Q: The target is a bacterial transglycosylase SLT domain-containing protein, possibly just one domain of it.

Target sequence: MENYYANECCRGRVHRIPCGGNIDTWIAEACRAAGLPNTEGWVRGYKTLCERESSYNPNAINTTDYNAHGATVRDGHPLNCSRGLAQCIPLTFAEYHAAGTSKSIYDPVANIAASMGYVRQKYHVSSNGSDLAAKVQQADPTRPPQGY

Starting minibinder: EEEEVSFTFRFRPANPGMSPEEFIEFLKDLVIDLKERPGEKVDKKTVNRLVREMLRHGLENGEDLPFNVDFPLDEQ

Here is the predicted structure of the unmutated complex.
Amino acid sequence: MENYYANECCRGRVHRIPCGGNIDTWIAEACRAAGLPNTEGWVRGYKTLCERESSYNPNAINTTDYNAHGATVRDGHPLNCSRGLAQCIPLTFAEYHAAGTSKSIYDPVANIAASMGYVRQKYHVSSNGSDLAAKVQQADPTRPPQGY
Amino acid sequence: EEEEVSFTFRFRPANPGMSPEEFIEFLKDLVIDLKERPGEKVDKKTVNRLVREMLRHGLENGEDLPFNVDFPLDEQ
């Protein structure tokens, strides 16, 4: 049984998981949106990456790293803060936005799908994701966290 | 000359059908989504300024920015 717990979701707020989300479903939908197969490589890698980046909180925002600059926007934080499950900055989200997904950077599927496009291009990850953990340390559960 | 007016980077999209002009319009839409409160409209100058801040951030932080498009610094 899986529900998108939209009625209890922490919209516009940062909360510890779970906010009613289902990370497996979101990754599967993101693969589809990005034109990628829903492989174990993508699933395991993105579960690791999203845990490290956002603790699976789709409303996560980083207000303290080098991206935390720019005019304050509606969520009360600088324009360029990284946001969402995979912690995309707005420019990256736009550059790699998967067609057919929400234009909201906080949308779980849109955020993950954009991140997948980004790592494909930046780290040369294969379409089947078999080398994702090897090429992206943040997605590798056997290595320490490192921003990507 | 100071009106370099262009942010230049290479566009390597998950969405390869998007033209440079479509990309800029998407950035404007994203800024509106991030900035606008219900019942409020964000004026055009503010939208353009925030798009420039977004682009400048990428360039200043040495991101591999796969996009080639001219975007004027000033809205004239």
């Amino acid at each position: 049984m899986e529900n998108y717990y939209a009625n209890e979701c922490c919209r516009g707020r940062v909360h510890r998981i779970p906010c009613g989300g289902n990370i497996d479903t979101w990754i599967a939908e993101a693969c589809r949106a990005a034109g990628l197969p829903n492989t174990e490589g993508w699933v395991r890698g993105y579960k690791t990456l999203c845990e490290r980046e956002s603790s699976y909180n789709p409303n996560a925002i980083n207000t303290t790293d080098y991206n935390a600059h720019g005019a304050t926007v509606r969520d009360g934080h600088p324009l360029n803060c990284s946001r969402g499950l995979a912690q995309c900055i707005p420019l990256t989200f736009a550059e790699y936005h998967a067609a057919g997904t929400s234009k909201s950077i906080y949308d779980p599927v849109a955020n993950i799908a954009a991140s997948m496009g980004y790592v494909r291009q930046k780290y040369h990850v294969s379409s089947n994701g078999s080398d994702l953990a090897a090429k992206v340390q943040q997605a590798d559960p056997t290595r320490p966290p490192q921003g990507y | 000359e100071e009106e370099e007016v262009s942010f230049t980077f290479r566009f390597r999209p998950a969405n390869p059908g998007m033209s440079p002009e479509e990309f800029i319009e998407f950035l404007k839409d994203l800024v509106i989504d991030l900035k606008e409160r219900p019942g409020e409209k964000v004026d055009k100058k503010t939208v353009n300024r925030l798009v420039r801040e977004m682009l400048r951030h990428g360039l200043e932080n040495g991101e591999d920015l796969p996009f080639n498009v001219d975007f004027p610094l000033d809205e004239q």

A: Every structure and outcome here is computed, and none has been measured experimentally.

Q: The first trial is Phe23Gln, in the binder's first helix, where the ring rests on the target's Ala94 and Glu95. Is it a swap I'd regret ordering?

A: Probably; predicted binding gets far worse. Gln23 makes no lasting contact, which suggests that this patch of target helix needs a broad nonpolar cover.

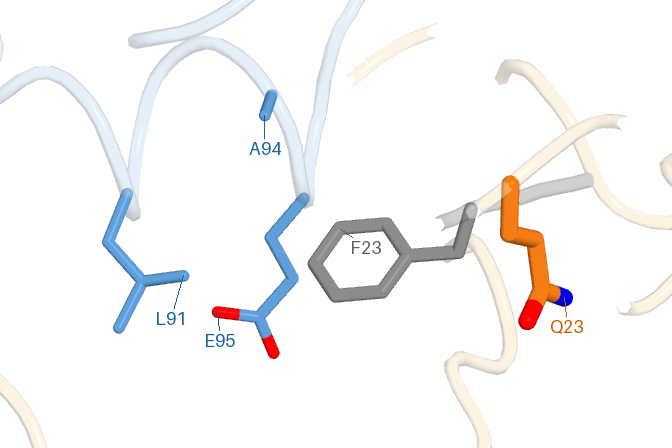
Phe23Gln beside the target's Leu91, Ala94 and Glu95, with the old side chain gray, the new one orange and target residues blue. Only one of the repeated predictions is pictured each time, with dashes for its possible hydrogen bonds; only those that persist from model to model count as bonds in the text.

Q: Binder loop residue Leu65 lies against the target's Leu91. If the design acquires Leu65Phe, which way would predicted binding move?

A: Downward, most likely. The binder's Asn15 gains a hydrogen bond to the backbone of target His97, but Phe65 loses hold of Leu91. A rigid ring may fit here less easily than leucine.

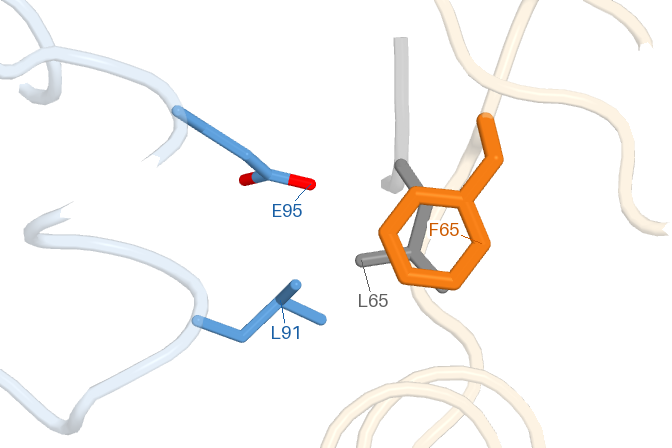
Leu65Phe with the target's Leu91 and Glu95.

Q: Pro16, in a binder loop, has no steady contact with the target. Does Pro16Asn gain or lose predicted affinity?

A: It gains, and becomes the working design. Asn16 hydrogen-bonds to the backbone of target Ala94, Glu95 and His97, and nestles against Glu95 and Tyr96. The binder's Asn15 also bonds to Glu95 and Tyr96, while its Ala14 leaves Tyr96. Unlike proline, asparagine can donate hydrogen bonds from both backbone and side chain, which probably suits the exposed carbonyls where this target helix ends.

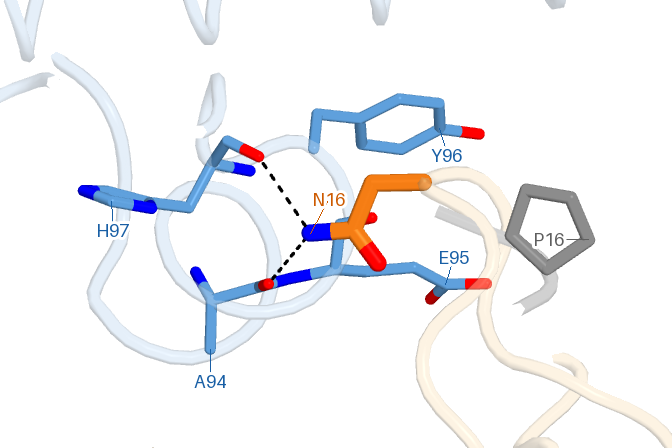
Pro16Asn with the target's Ala94, Glu95, Tyr96 and His97, the old binder laid onto the new pose.

Q: Phe26, in the binder's first helix, touches the target's Phe93, Ala94, His97 and Lys103. Would you keep Phe26Ile or drop it?

A: Drop it; modelled binding suffers. Ile26 reaches only Ala94 and His97. The binder's Asp29 now leans on Lys103, but its Asn15 loses Tyr96. Greasiness alone seems insufficient without the ring's reach.

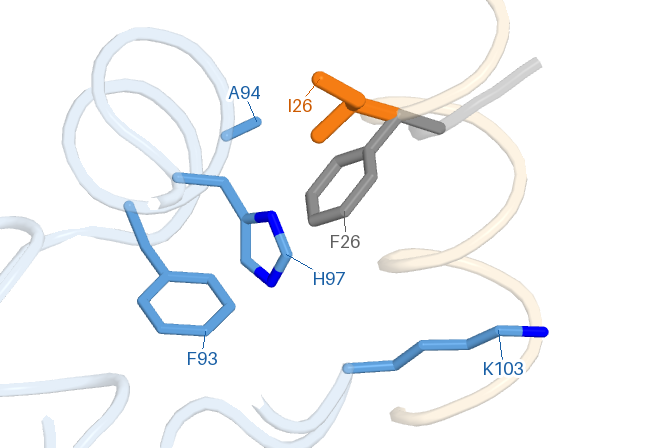
Phe26Ile with the target's Phe93, Ala94, His97 and Lys103.

Q: The binder's loop residue Asn16 bonds to the target backbone at Ala94, Glu95 and His97. Does Asn16Phe disrupt association?

A: Yes, association is predicted to weaken. Phe16 finds no stable contact, and neighboring Asn15 loses hydrogen bonds to target Glu95 and Tyr96. Like proline, phenylalanine lacks the polar side chain this site appears to favor.

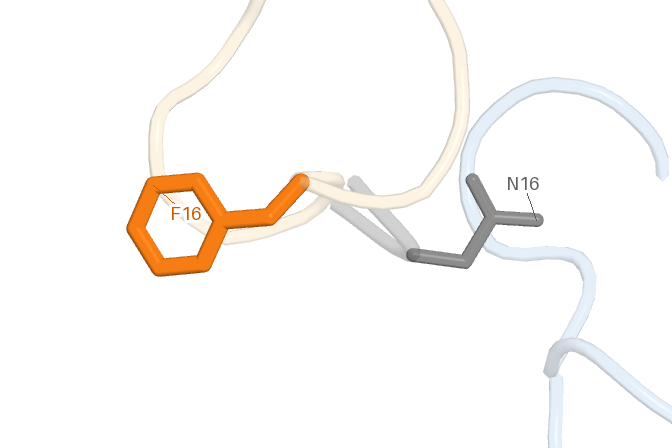
Asn16Phe, with the old binder laid onto the new pose and no target residue near enough to draw.

Q: Glu36, in the loop after the binder's first helix, hydrogen-bonds through its backbone to the target's Arg74. Does Glu36Gln improve recognition?

A: No; predicted recognition is about the same, so Glu36 stays. Gln36 makes the same backbone bond, suggesting that the negative charge matters little.

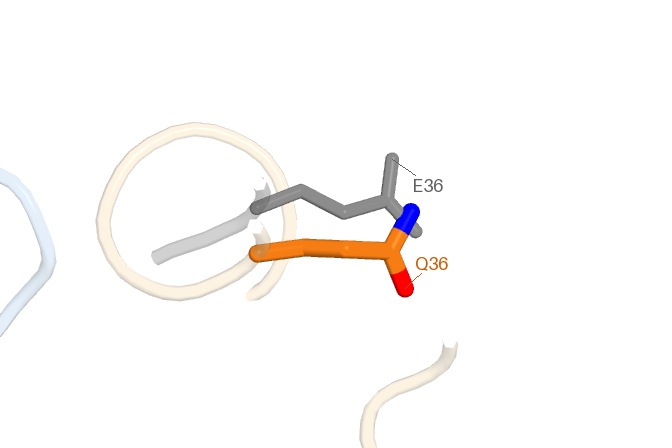
Glu36Gln, with no target residue near enough to draw.

Q: Met54, in the binder's second helix, sits against the target's Leu79, Pro90 and Leu91. Would I regret ordering Met54Ile?

A: No, it improves predicted binding and joins Asn16 in the working design. Ile54 touches the same residues. The binder's Glu53 gains contact with Leu79, while its Leu27 loses Leu91. Those shifts don't clearly explain the gain, though a less flexible side chain may sit more snugly on this nonpolar patch.

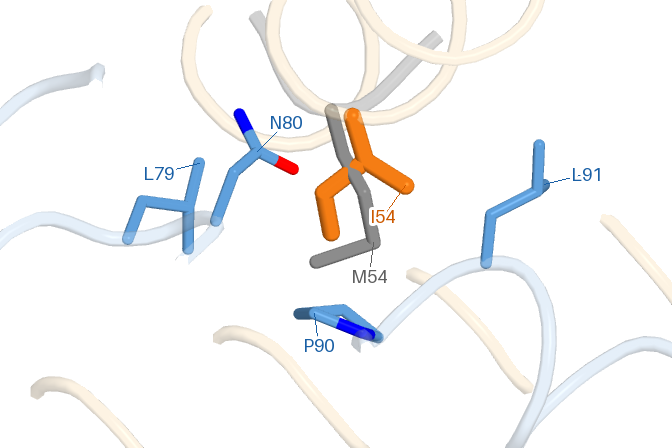
Met54Ile with the target's Leu79, Asn80, Pro90 and Leu91.

Q: Gly58, on the same binder helix, only grazes the target's Leu91. Where would Gly58Arg send predicted binding?

A: Downward, most likely. Arg58 meets Leu91 and forms a salt bridge with target Glu95, but the binder's Arg12 loses its own bridge to Glu95, and Asn15 its hydrogen bonds there. The added bulk may unsettle that network.

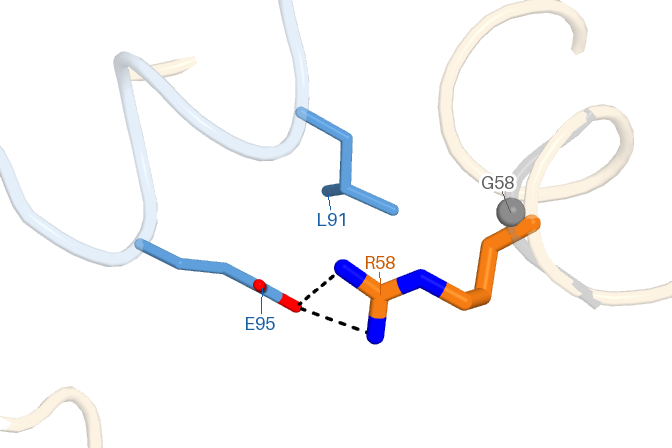
Gly58Arg with the target's Leu91 and Glu95.

Q: Asp70, on the binder's second strand, makes no lasting target contact. Tell me whether Asp70Gln gains or loses affinity.

A: Neither; computed affinity is essentially unchanged, and Asp70 stays. Gln70 also remains clear of the target, so the charge probably has little bearing on the interface.

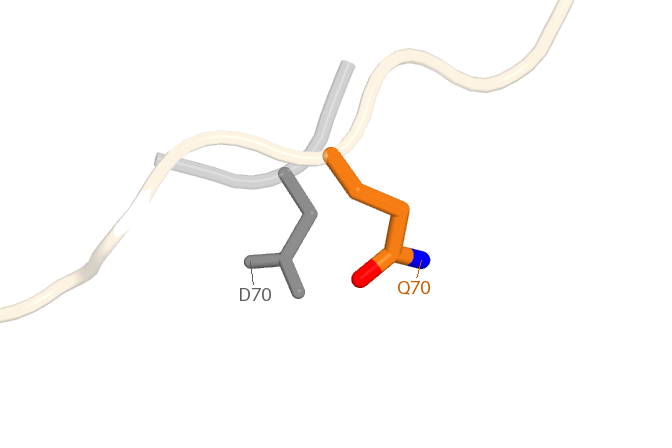
Asp70Gln, with no target residue within drawing range.

Q: The binder's loop residue Met18 just brushes the target's Ala94. Keep Met18Val or drop it?

A: Drop it; predicted binding falls. Val18 has no steady contact, and the binder's Asn15 lets go of target Glu95. Methionine may help shape the loop in a way that short, branched valine cannot.

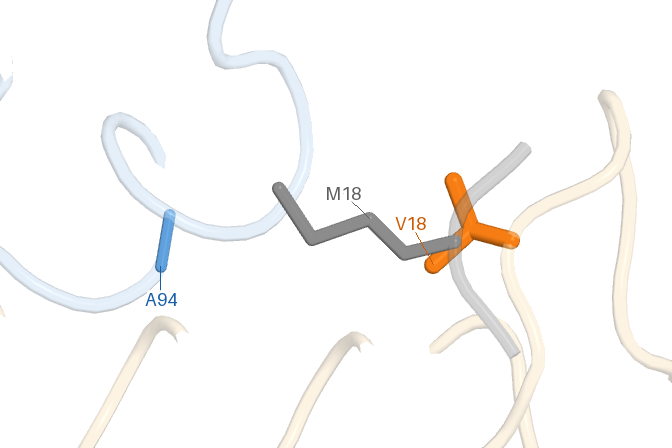
Met18Val with the target's Ala94.

Q: Leu50, in the binder's second helix, rests on the target's Leu79. Does Leu50Ile disrupt association?

A: Yes, the prediction is far worse. Ile50 touches Leu79 and also target Ala71, but the binder's Glu53 loses both, and its Ile54 comes off target Pro90. Branching closer to the backbone may alter how the helix sits.

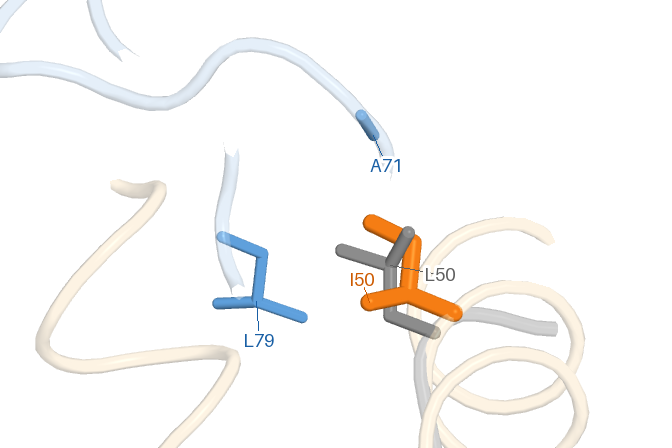
Leu50Ile with the target's Ala71 and Leu79.

Q: Leu59, farther along that binder helix, has no regular contact with the target. Does Leu59Tyr confer better recognition?

A: No; modelled recognition hardly changes, so Leu59 remains. Tyr59 doesn't engage the target either, which presumably is why the ring adds nothing.

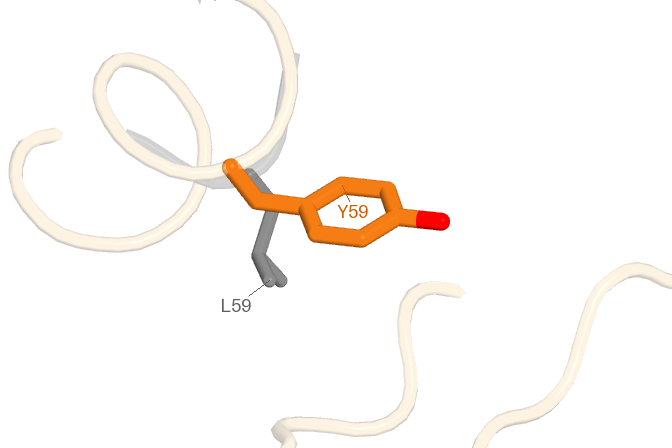
Leu59Tyr, with no target residue close enough to show.

Q: Back at the binder's Gly58, which lightly touches target Leu91, is Gly58Met an order I'd regret?

A: Probably; predicted binding drops sharply. Met58 presses on Leu91 and the binder's Pro66 reaches target Glu95, but its Asn15 again loses Glu95. Since charged and nonpolar replacements both do this, lack of room is the likelier cause.

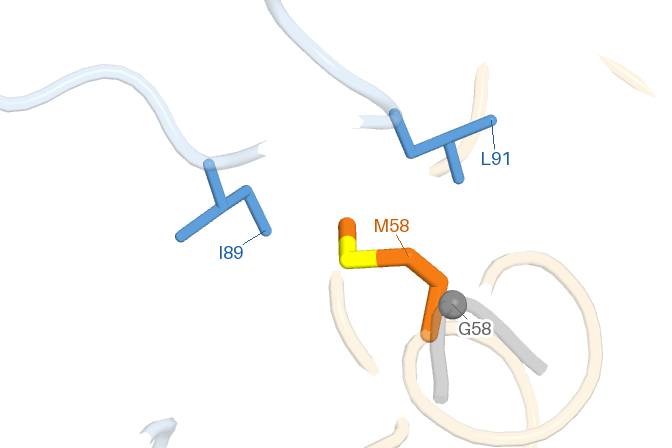
Gly58Met with the target's Ile89 and Leu91.

Q: His57, in the binder's second helix, hydrogen-bonds to the target's Asn67 and lies against Asn67 and Asn80. Which way would His57Tyr move predicted binding?

A: Steeply downward. Tyr57 keeps those contacts and adds target Ile89, while the binder's Leu30 reaches Ile105. However, binder residues Asp33 and Glu36 lose their hydrogen bonds to target Arg74, and Lys35 its bond to Thr72. The longer side chain may tilt the binder away from that loop.

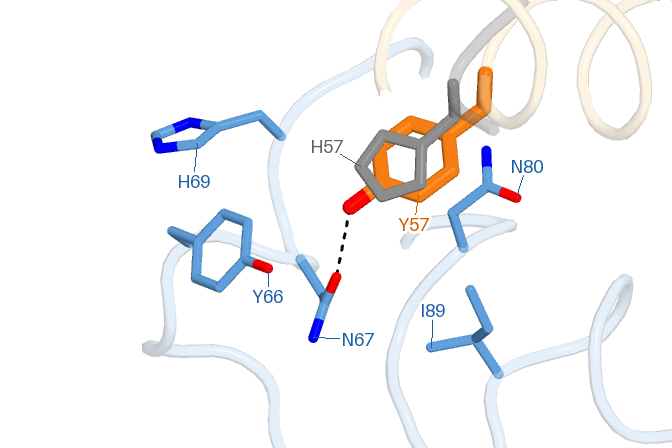
His57Tyr with the target's Tyr66, Asn67, His69, Asn80 and Ile89.

Q: The binder's Phe26 spans the target's Phe93, Ala94, His97 and Lys103. Does Phe26Gln gain or lose affinity?

A: It loses predicted affinity. Gln26 retains only Ala94 and His97. The binder's Pro66 meets target Glu95, but its Arg12 and Asn15 lose their bonds there. Glutamine and isoleucine both miss Phe93 and Lys103, pointing to the ring's breadth as what counts.

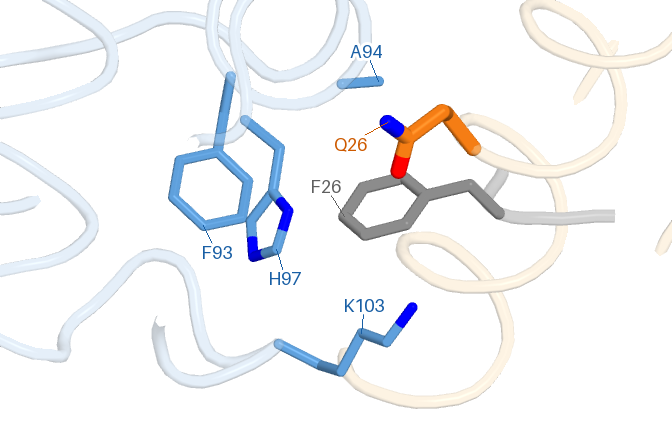
Phe26Gln with the target's Phe93, Ala94, His97 and Lys103.

Q: The binder's Glu36 holds target Arg74 through a backbone hydrogen bond. Would you keep Glu36Asp?

A: Drop it; predicted binding suffers badly. Asp36 touches Arg74 without that bond, and the binder's Arg37 sits close to Arg74, like charge against like. Binder Asp33 also loses its bond to Arg74, and Lys35 leaves target Thr72 and Val73. Since glutamine is tolerated, the shorter side chain probably matters, perhaps by reshaping the loop.

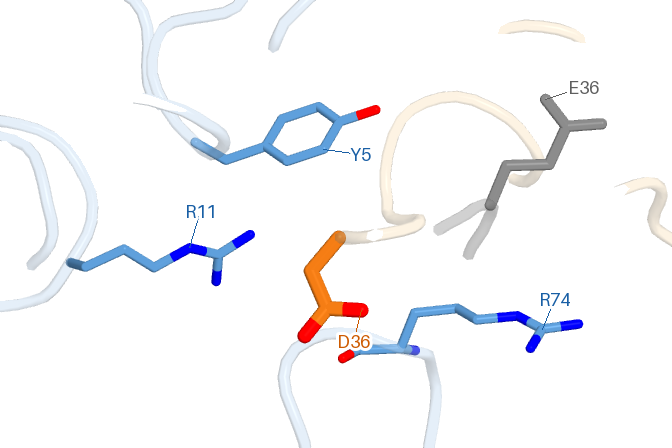
Glu36Asp with the target's Tyr5, Arg11 and Arg74, the old binder laid onto the new pose.

Q: Leu34, late in the binder's first helix, contacts the target's Val73 and Arg83 and bonds backbone to backbone with Arg74. Does Leu34Lys disrupt association?

A: Yes, severely in the prediction. Lys34 has no lasting contact and the pose shifts. The binder's Gly17 now bonds to target His97 and its Met18 meets Phe93 and Ala94, while Asn15 loses Glu95. A positive charge is probably unwelcome in a nonpolar niche flanked by arginines.

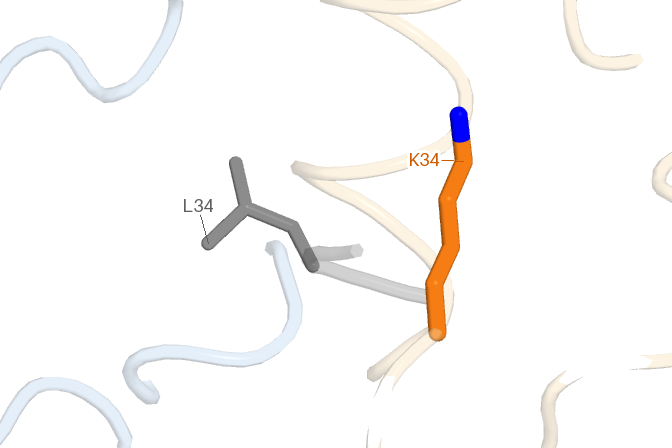
Leu34Lys, with the old binder laid onto the new pose and no target residue close enough to show.

Q: Glu53, in the binder's second helix, hydrogen-bonds to the backbone of target Ala71 and touches Leu79. Does Glu53Gln improve recognition?

A: No; predicted recognition is about level, and Glu53 stays. Gln53 keeps the Ala71 bond and trades the Leu79 contact for a bond from its own backbone to target Asn80. Hydrogen bonding seems to matter more here than charge.

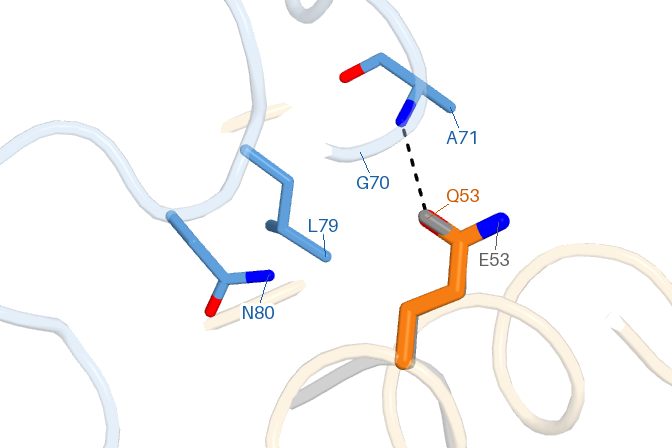
Glu53Gln with the target's Gly70, Ala71, Leu79 and Asn80.

Q: Which design is best overall?

A: The one carrying Pro16Asn+Met54Ile. It is predicted to bind far better than the start, with a confidently modelled interface.

Final sequence: EEEEVSFTFRFRPANNGMSPEEFIEFLKDLVIDLKERPGEKVDKKTVNRLVREILRHGLENGEDLPFNVDFPLDEQ

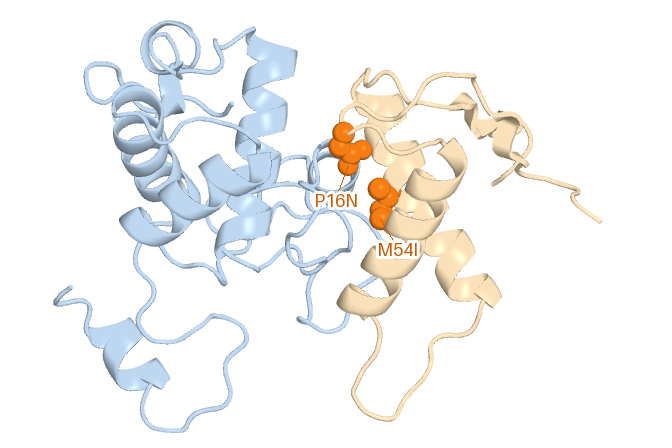
The final complex, with the target pale blue, the binder pale orange and the side chains that differ from the start as orange spheres.

Q: What does this target want from a binder?

A: The predictions favor nonpolar cover over the target's Leu79 and its helix around Pro90 to Ala94. On the binder, that means aromatic rings at 23 and 26, leucine at 50 and 65, and isoleucine at 54. Leu34 supplies a further nonpolar anchor against target Val73 and Arg83.

Around that core, they favor hydrogen bonding. The binder's Asn15 and Asn16 grip the target helix end near Glu95, apparently supported by Met18. Binder residues 33 to 36 hold the target loop from Thr72 to Arg74, and His57 bonds to target Asn67. Glutamate or glutamine serves at binder positions 36 and 53, while the swaps tried at 59 and 70 make little difference.

The predictions argue against long side chains at binder position 58, lysine at 34, aspartate at 36, tyrosine at 57, and rings at 16 or 65. Even a close substitute such as isoleucine at 50 can be costly, and a new contact seldom appears to make up for disturbing the hydrogen bonds around the core.